A minibinder for a Paraburkholderia response regulator

The surface that the binder covers on its target, a response regulator from Paraburkholderia, comprises one face of a helix, an adjoining strand, and a proline-bearing loop that leads into another helix. It mixes nonpolar side chains with charged groups and exposed backbone. The binder is a helical protein of 91 residues. All structures and binding effects described here are computed, not measured.

Target sequence: MREKSVRTKTVCVIDDELAIRQSTMAMARSLGYHAYAFACAEDFLTSGVPERIDCLVCDIQMSGMSGTALLSHMRTLGEVVPFIFVSGHVTAHDHLVISRYDAPLLEKPIEPDELAALLVTILGTP

Starting binder: NNYDPNPVTPEAFRRSLELLEAIIDRLEELERQGVPADDPEVQKLFRQIAFYLVGLLDIREQRGVPDPELDRMLDELTRRFEELQRKYAGQ

A model of the two together, with the target as the first chain:
Amino acid sequence: MREKSVRTKTVCVIDDELAIRQSTMAMARSLGYHAYAFACAEDFLTSGVPERIDCLVCDIQMSGMSGTALLSHMRTLGEVVPFIFVSGHVTAHDHLVISRYDAPLLEKPIEPDELAALLVTILGTP
Amino acid sequence: NNYDPNPVTPEAFRRSLELLEAIIDRLEELERQGVPADDPEVQKLFRQIAFYLVGLLDIREQRGVPDPELDRMLDELTRRFEELQRKYAGQ
């Protein structure tokens, strides 16, 4: 009997808030995924993460490139990686971008059961 | 090759402590108002506090806290959360 191997999925967290980066990374790892965290979109874009990225958990409101700007940028490059947005304040413009790309949104402070459920829905259980 | 994908700065640590403090403040307010342990908002706040607190405690264990005042603030917030756990467990 042969079974196909399943590649371990990778989550990248992008948020300027330290507790969110650390807690989200730890949660993703406890669910069985690989995880990396970045304080800003620019660091992510230049990072050279060695693994294929399967999900981005990304703050909308960041200095420099916003989370929605990062999503739009990646889509223009043909990257289709799913986003989960996090925000304490969501503008009408942000809702339009989120709706255009069908990306789920979590309000801050993060409710961890909701985040875990989204990750499992997007990535499957390991 | 050697990059720090998850930088820790005193400013970032302080902002996270302030967020945690605000959530703890809210739960303390509900406790003073007599809102019971099974209320959905009380349950949600406990989960949120635990989520953020675990992250900060992990950072302290892995990298330390460079400012003694931030370390004392983390200890104080931890104590306040433990007291809320005791008060609600005694209901």

Each mutant is made from and compared with the baseline, the best design so far. All mutations are in the binder.

The first mutant combines R15I and Q48Y. Arg15, in the binder's first helix, hydrogen-bonds to the target backbone at Asp16, and Gln48, in its second, does so at Pro109. Next to the baseline, the mutant is predicted to bind worse. Ile15 makes no lasting contact, while Tyr48 only rests against target Pro109, so the missing hydrogen bonds are a likely cost.

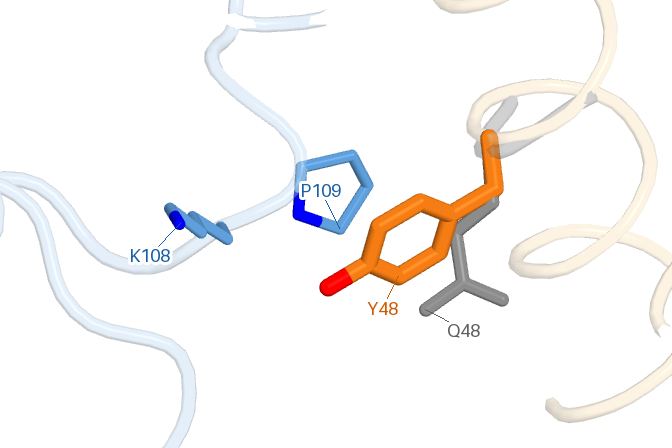
Q48Y beside target Lys108 and Pro109 (blue), with the old binder overlaid on the new pose, the old side chain gray and the new one orange. The close-ups each come from a single predicted structure, whose polar contacts are dashed; the description keeps to bonds found in a majority of the models.

R47N and I59L alter the second helix, where Arg47 forms salt bridges with target Glu111 and Asp113, and Ile59 touches target Leu18 and Gln22. The expectation is that they greatly weaken binding. No reliable pose emerges; losing the charge pairing is a plausible cause.

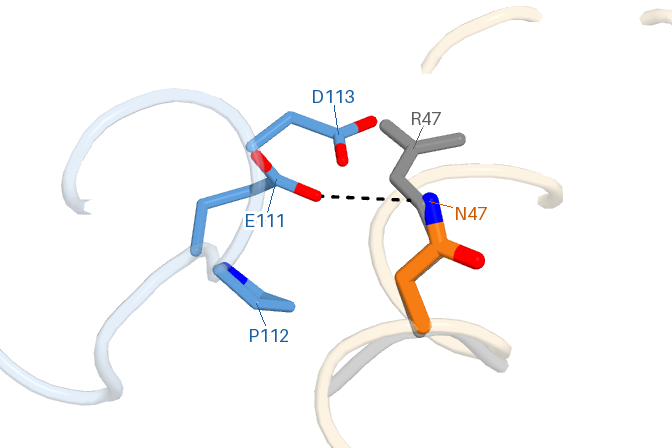
R47N beside target Glu111, Pro112 and Asp113.

Y3F and R47E change the same arginine and Tyr3, which lies in the binder's opening loop against target Phe38 and Ser47. Adding them should make binding weaker. Phe3 has no stable partner, and Glu47 sits near target Glu111 and Asp113, which probably repel it.

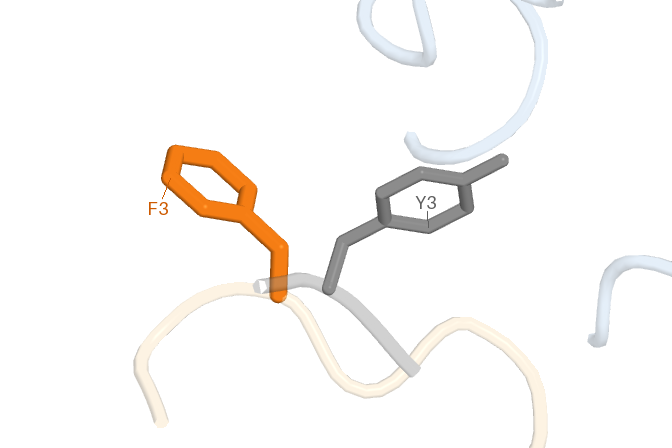
Y3F, with the old binder overlaid on the new pose and no target residue near enough to draw.

F13Y and S16N alter the first helix, where Phe13 contacts target Leu18 and Ser16 hydrogen-bonds to the backbone of target Leu18 and Ala19. They yield a binder modelled to grip far less firmly. Its placement is uncertain, but asparagine may fit poorly where the shorter serine meets the backbone.

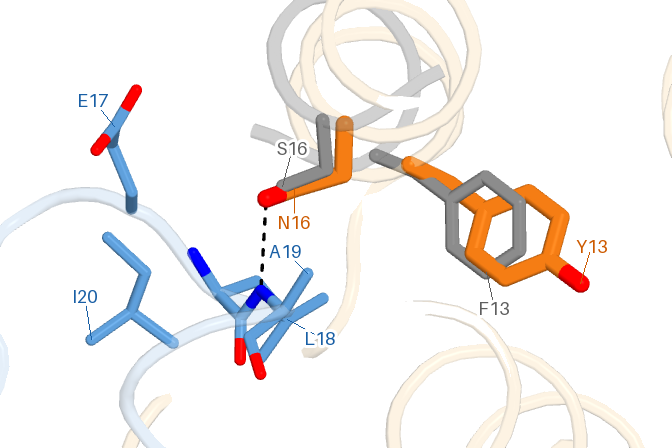
S16N and F13Y beside target Glu17, Leu18, Ala19 and Ile20.

A12V enlarges a first-helix alanine that grazes target Asp16 and Leu18, while R47E again replaces the salt-bridging arginine. Swapped into the baseline, they impair predicted binding. Val12 rests on target Leu18 and the opening loop gains contacts, but these apparently cannot offset placing Glu47 near the like charge of target Glu111.

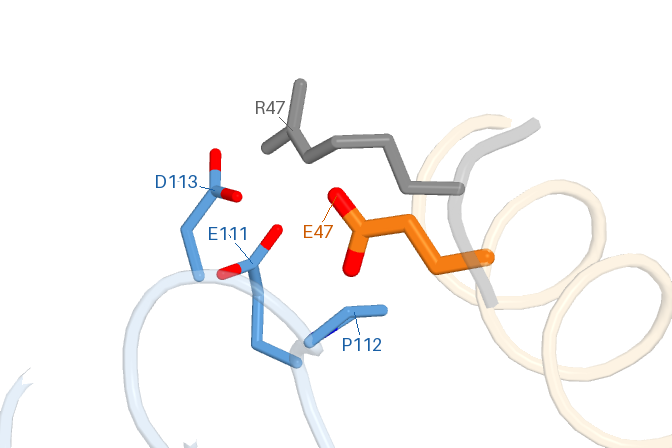
R47E beside target Glu111, Pro112 and Asp113.

S16Y and F51E replace the backbone-binding serine and the second helix's Phe51, which lies against target Ser23, Met27, Ile110 and Pro112. The computed result is much weaker binding, without a dependable pose. Both crowding at position 16 and a charge in a largely nonpolar site could contribute.

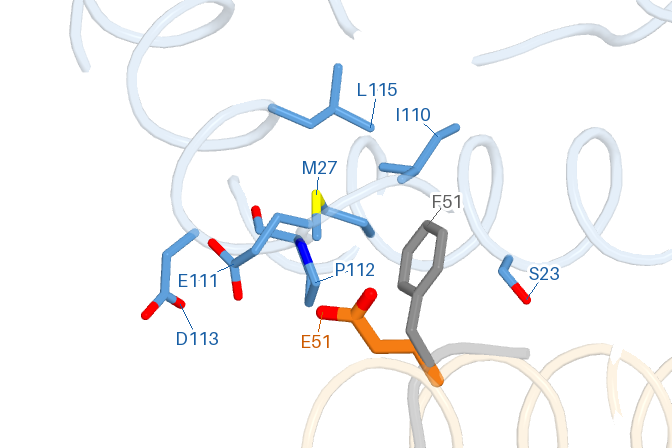
F51E overlaid on the earlier pose, near target Ser23, Met27, Ile110 and Pro112.

E31D and V54S change residues of the first and second helices, neither in steady contact with the target. This mutant is predicted to bind far better and becomes the baseline. Ser54 only brushes target Ser23, and some contacts elsewhere disappear, so the contacts do not explain the gain. Neither mutation can be credited alone.

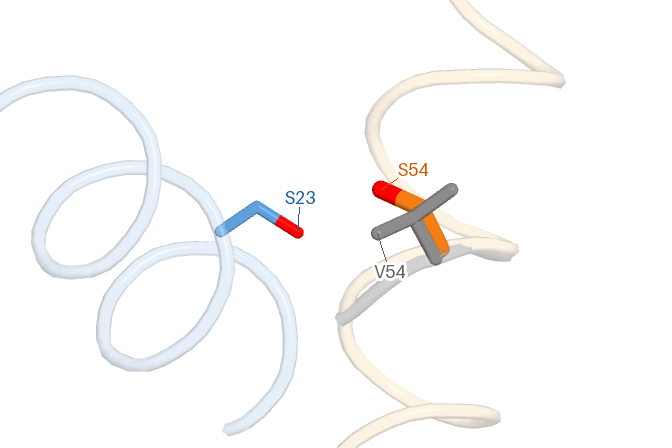
V54S beside target Ser23.

P5I replaces a loop proline resting on target Phe38, and F51G removes the ring that spans target Met27, Ile110 and their neighbours. The pair is expected to weaken binding severely. No clear pose results, perhaps because glycine leaves the nonpolar site empty.

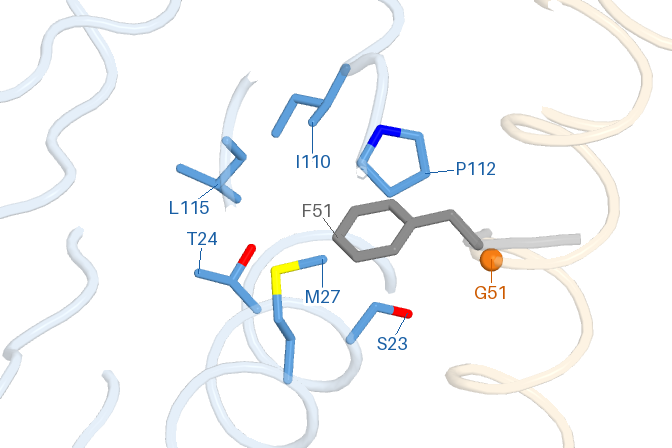
F51G overlaid on the earlier pose, near target Ser23, Thr24, Met27, Ile110 and Pro112.

F13I and S16M replace the ring on target Leu18 and the serine bonded to the backbone of target Ala19. Together they should make binding much weaker. Ile13 scarcely reaches Leu18, and Met16 touches target Glu17 and Ala19 without a hydrogen bond, suggesting that bulk is no substitute for that bond.

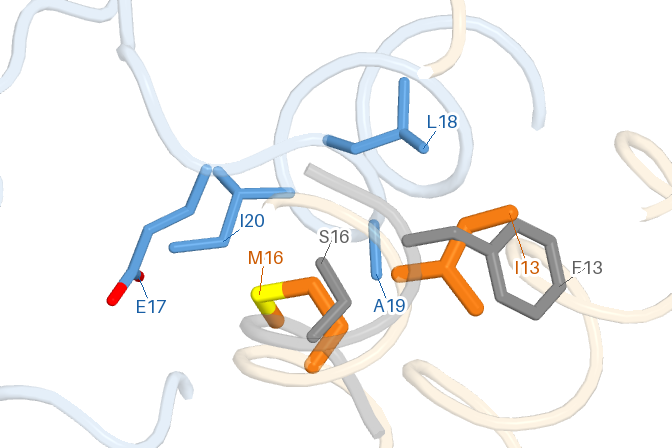
S16M and F13I beside target Glu17, Leu18, Ala19 and Ile20.

F13L and R47M change that same ring and the arginine paired with target Glu111 and Asp113. They yield a far looser predicted grip. Leu13 still meets target Leu18, and Met47 touches target Pro112 and Asp113. With packing retained, the lost salt bridges seem the likelier cause.

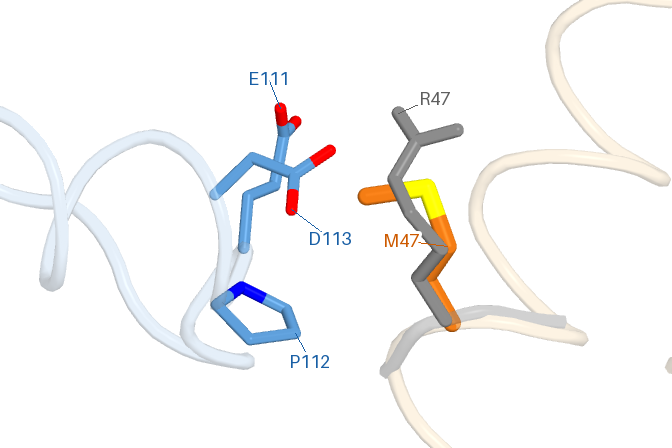
R47M beside target Glu111, Pro112 and Asp113.

F51L and G55H alter second-helix residues whose backbones both hydrogen-bond to target Ser23. Placed in the baseline, they sharply impair modelled binding. The pose is unresolved; leucine may underfill the ring's site, and histidine may hold the helices apart.

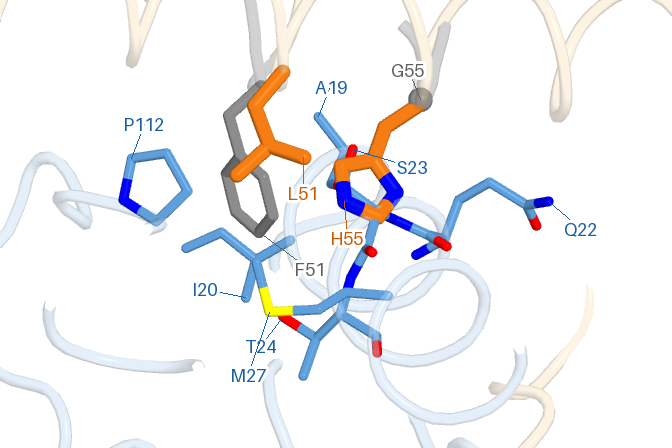
F51L and G55H overlaid on the earlier pose, near target Ala19, Gln22, Ser23, Met27 and Pro112.

Y52H and G55T change that glycine and nearby Tyr52, which contacts target Ile20, Pro109 and Ile110. Computed binding is much weaker. His52 keeps tyrosine's hydrogen bond to the Ile110 backbone but loses its packing. Thr55 presses on target Gln22 and Ser23, and binder Phe51 loses its bond to Ser23, consistent with crowding where glycine allowed a close approach.

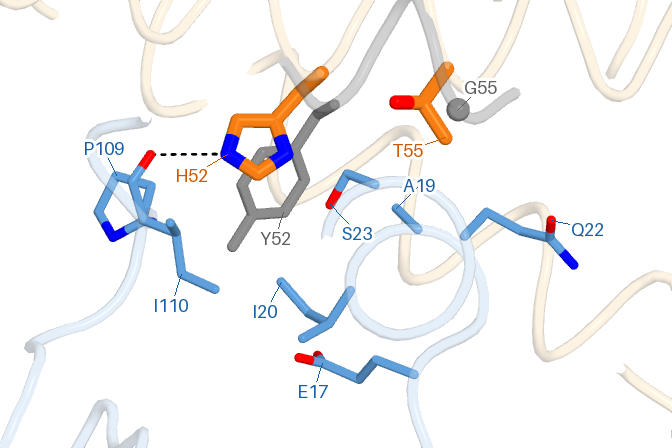
Y52H and G55T among target Ile20, Gln22, Ser23, Pro109 and Ile110.

L19Q replaces a first-helix leucine against target Glu17, and D71E a third-helix residue with no steady contact. The mutant is predicted to bind better, and both mutations are kept. Gln19 still touches Glu17, while binder Tyr3 gains a backbone hydrogen bond with target Ala37 and binder Asp4 a salt bridge with target Arg21. A polar neighbour may suit the glutamate, although the loop contacts could also explain the gain.

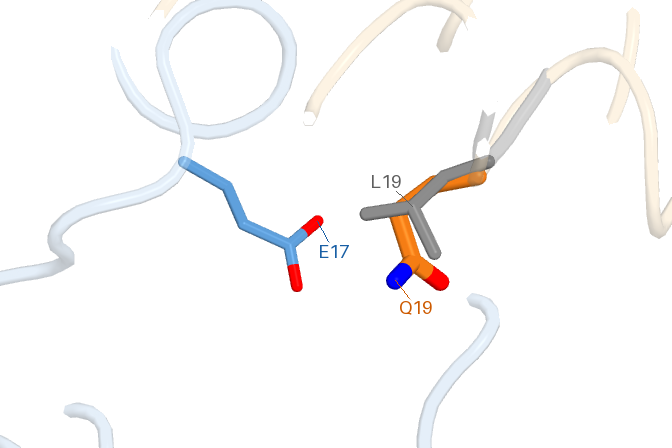
L19Q beside target Glu17.

N1S and N6S alter the opening loop, where Asn1 grazes target Arg29, and Asn6 touches target Arg21 and hydrogen-bonds to the backbone of target Ala39. They are expected to strengthen binding and join the baseline. Ser1 remains peripheral, and Ser6 keeps the hydrogen bond with a smaller side chain. The contacts offer no clear reason for the improvement.

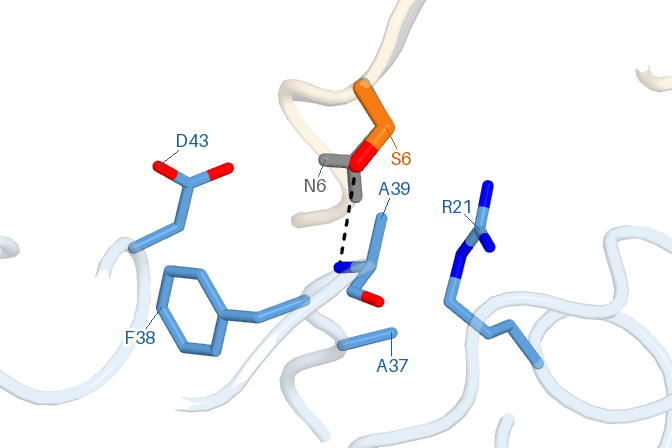
N6S near target Arg21, Ala37, Phe38, Ala39 and Asp43.

S6L and Q19R replace the serine bonded to target Ala39 and the glutamine against target Glu17. Adding them should make binding weaker. Leu6 loses the hydrogen bond, and other loop contacts lapse. Arg19 forms a salt bridge with Glu17 but approaches target Lys108, whose positive charge may cancel the benefit.

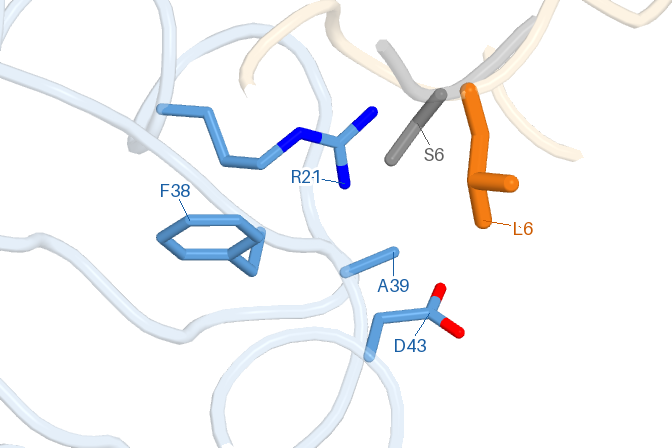
S6L near target Arg21, Phe38, Ala39 and Asp43.

Q19T and S54K change that glutamine and Ser54, which in this baseline hydrogen-bonds to target Ser23. They yield a binder predicted to grip about as firmly, and the baseline stands. Thr19 hydrogen-bonds to target Glu17, while Lys54 merely skims target Ser23 and Ala26. One bond may compensate for the other, or the serine's bond may matter little.

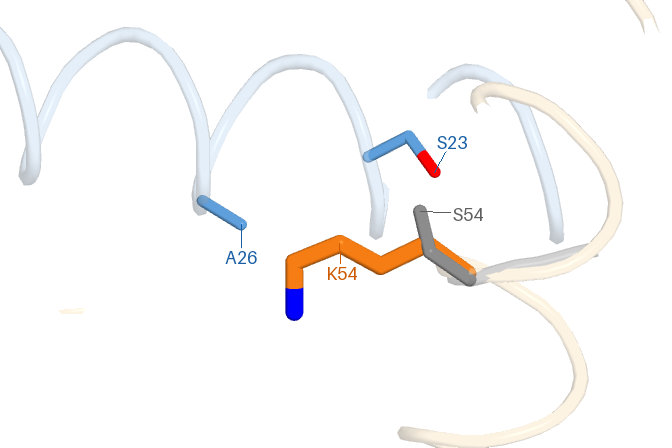
S54K beside target Ser23 and Ala26.

The best design carries N1S, N6S, L19Q, E31D, V54S and D71E. Its interface is modelled with confidence, and it is predicted to bind far better than the starting binder.

Final binder: SNYDPSPVTPEAFRRSLEQLEAIIDRLEELDRQGVPADDPEVQKLFRQIAFYLSGLLDIREQRGVPDPELERMLDELTRRFEELQRKYAGQ

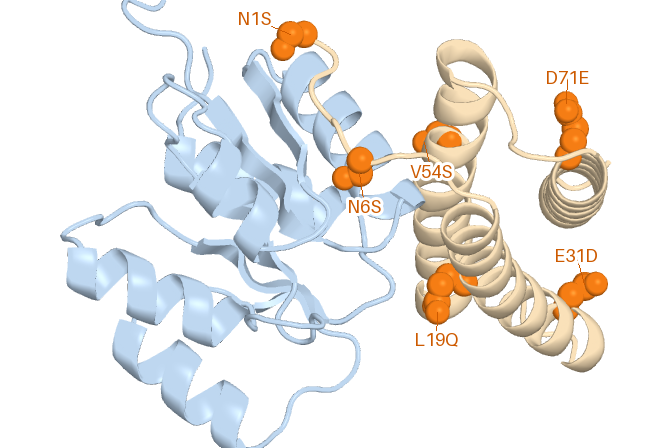
The final complex, with the target pale blue, the binder pale orange and side chains that differ from the start as orange spheres.

Because the mutations come in pairs, preferences at single positions remain inferences. The predictions favor a second helix with large aromatics, Phe51 and Tyr52, on the nonpolar surface around target Ile20, Met27 and Ile110, a minimal Gly55 beside target Ser23, and a positive Arg47 facing target Glu111 and Asp113. In the first helix they favor Phe13 against target Leu18 and a small, hydrogen-bonding Ser16 at the neighbouring backbone. Around the edge, they favor serine at binder position 6, a neutral polar residue at 19 and a polar residue at 54. The changes to avoid, on these predictions, are neutralizing or reversing the charge at 47, shrinking the aromatics, adding bulk at 16 or 55, and giving up hydrogen bonds to the target backbone for nonpolar contact.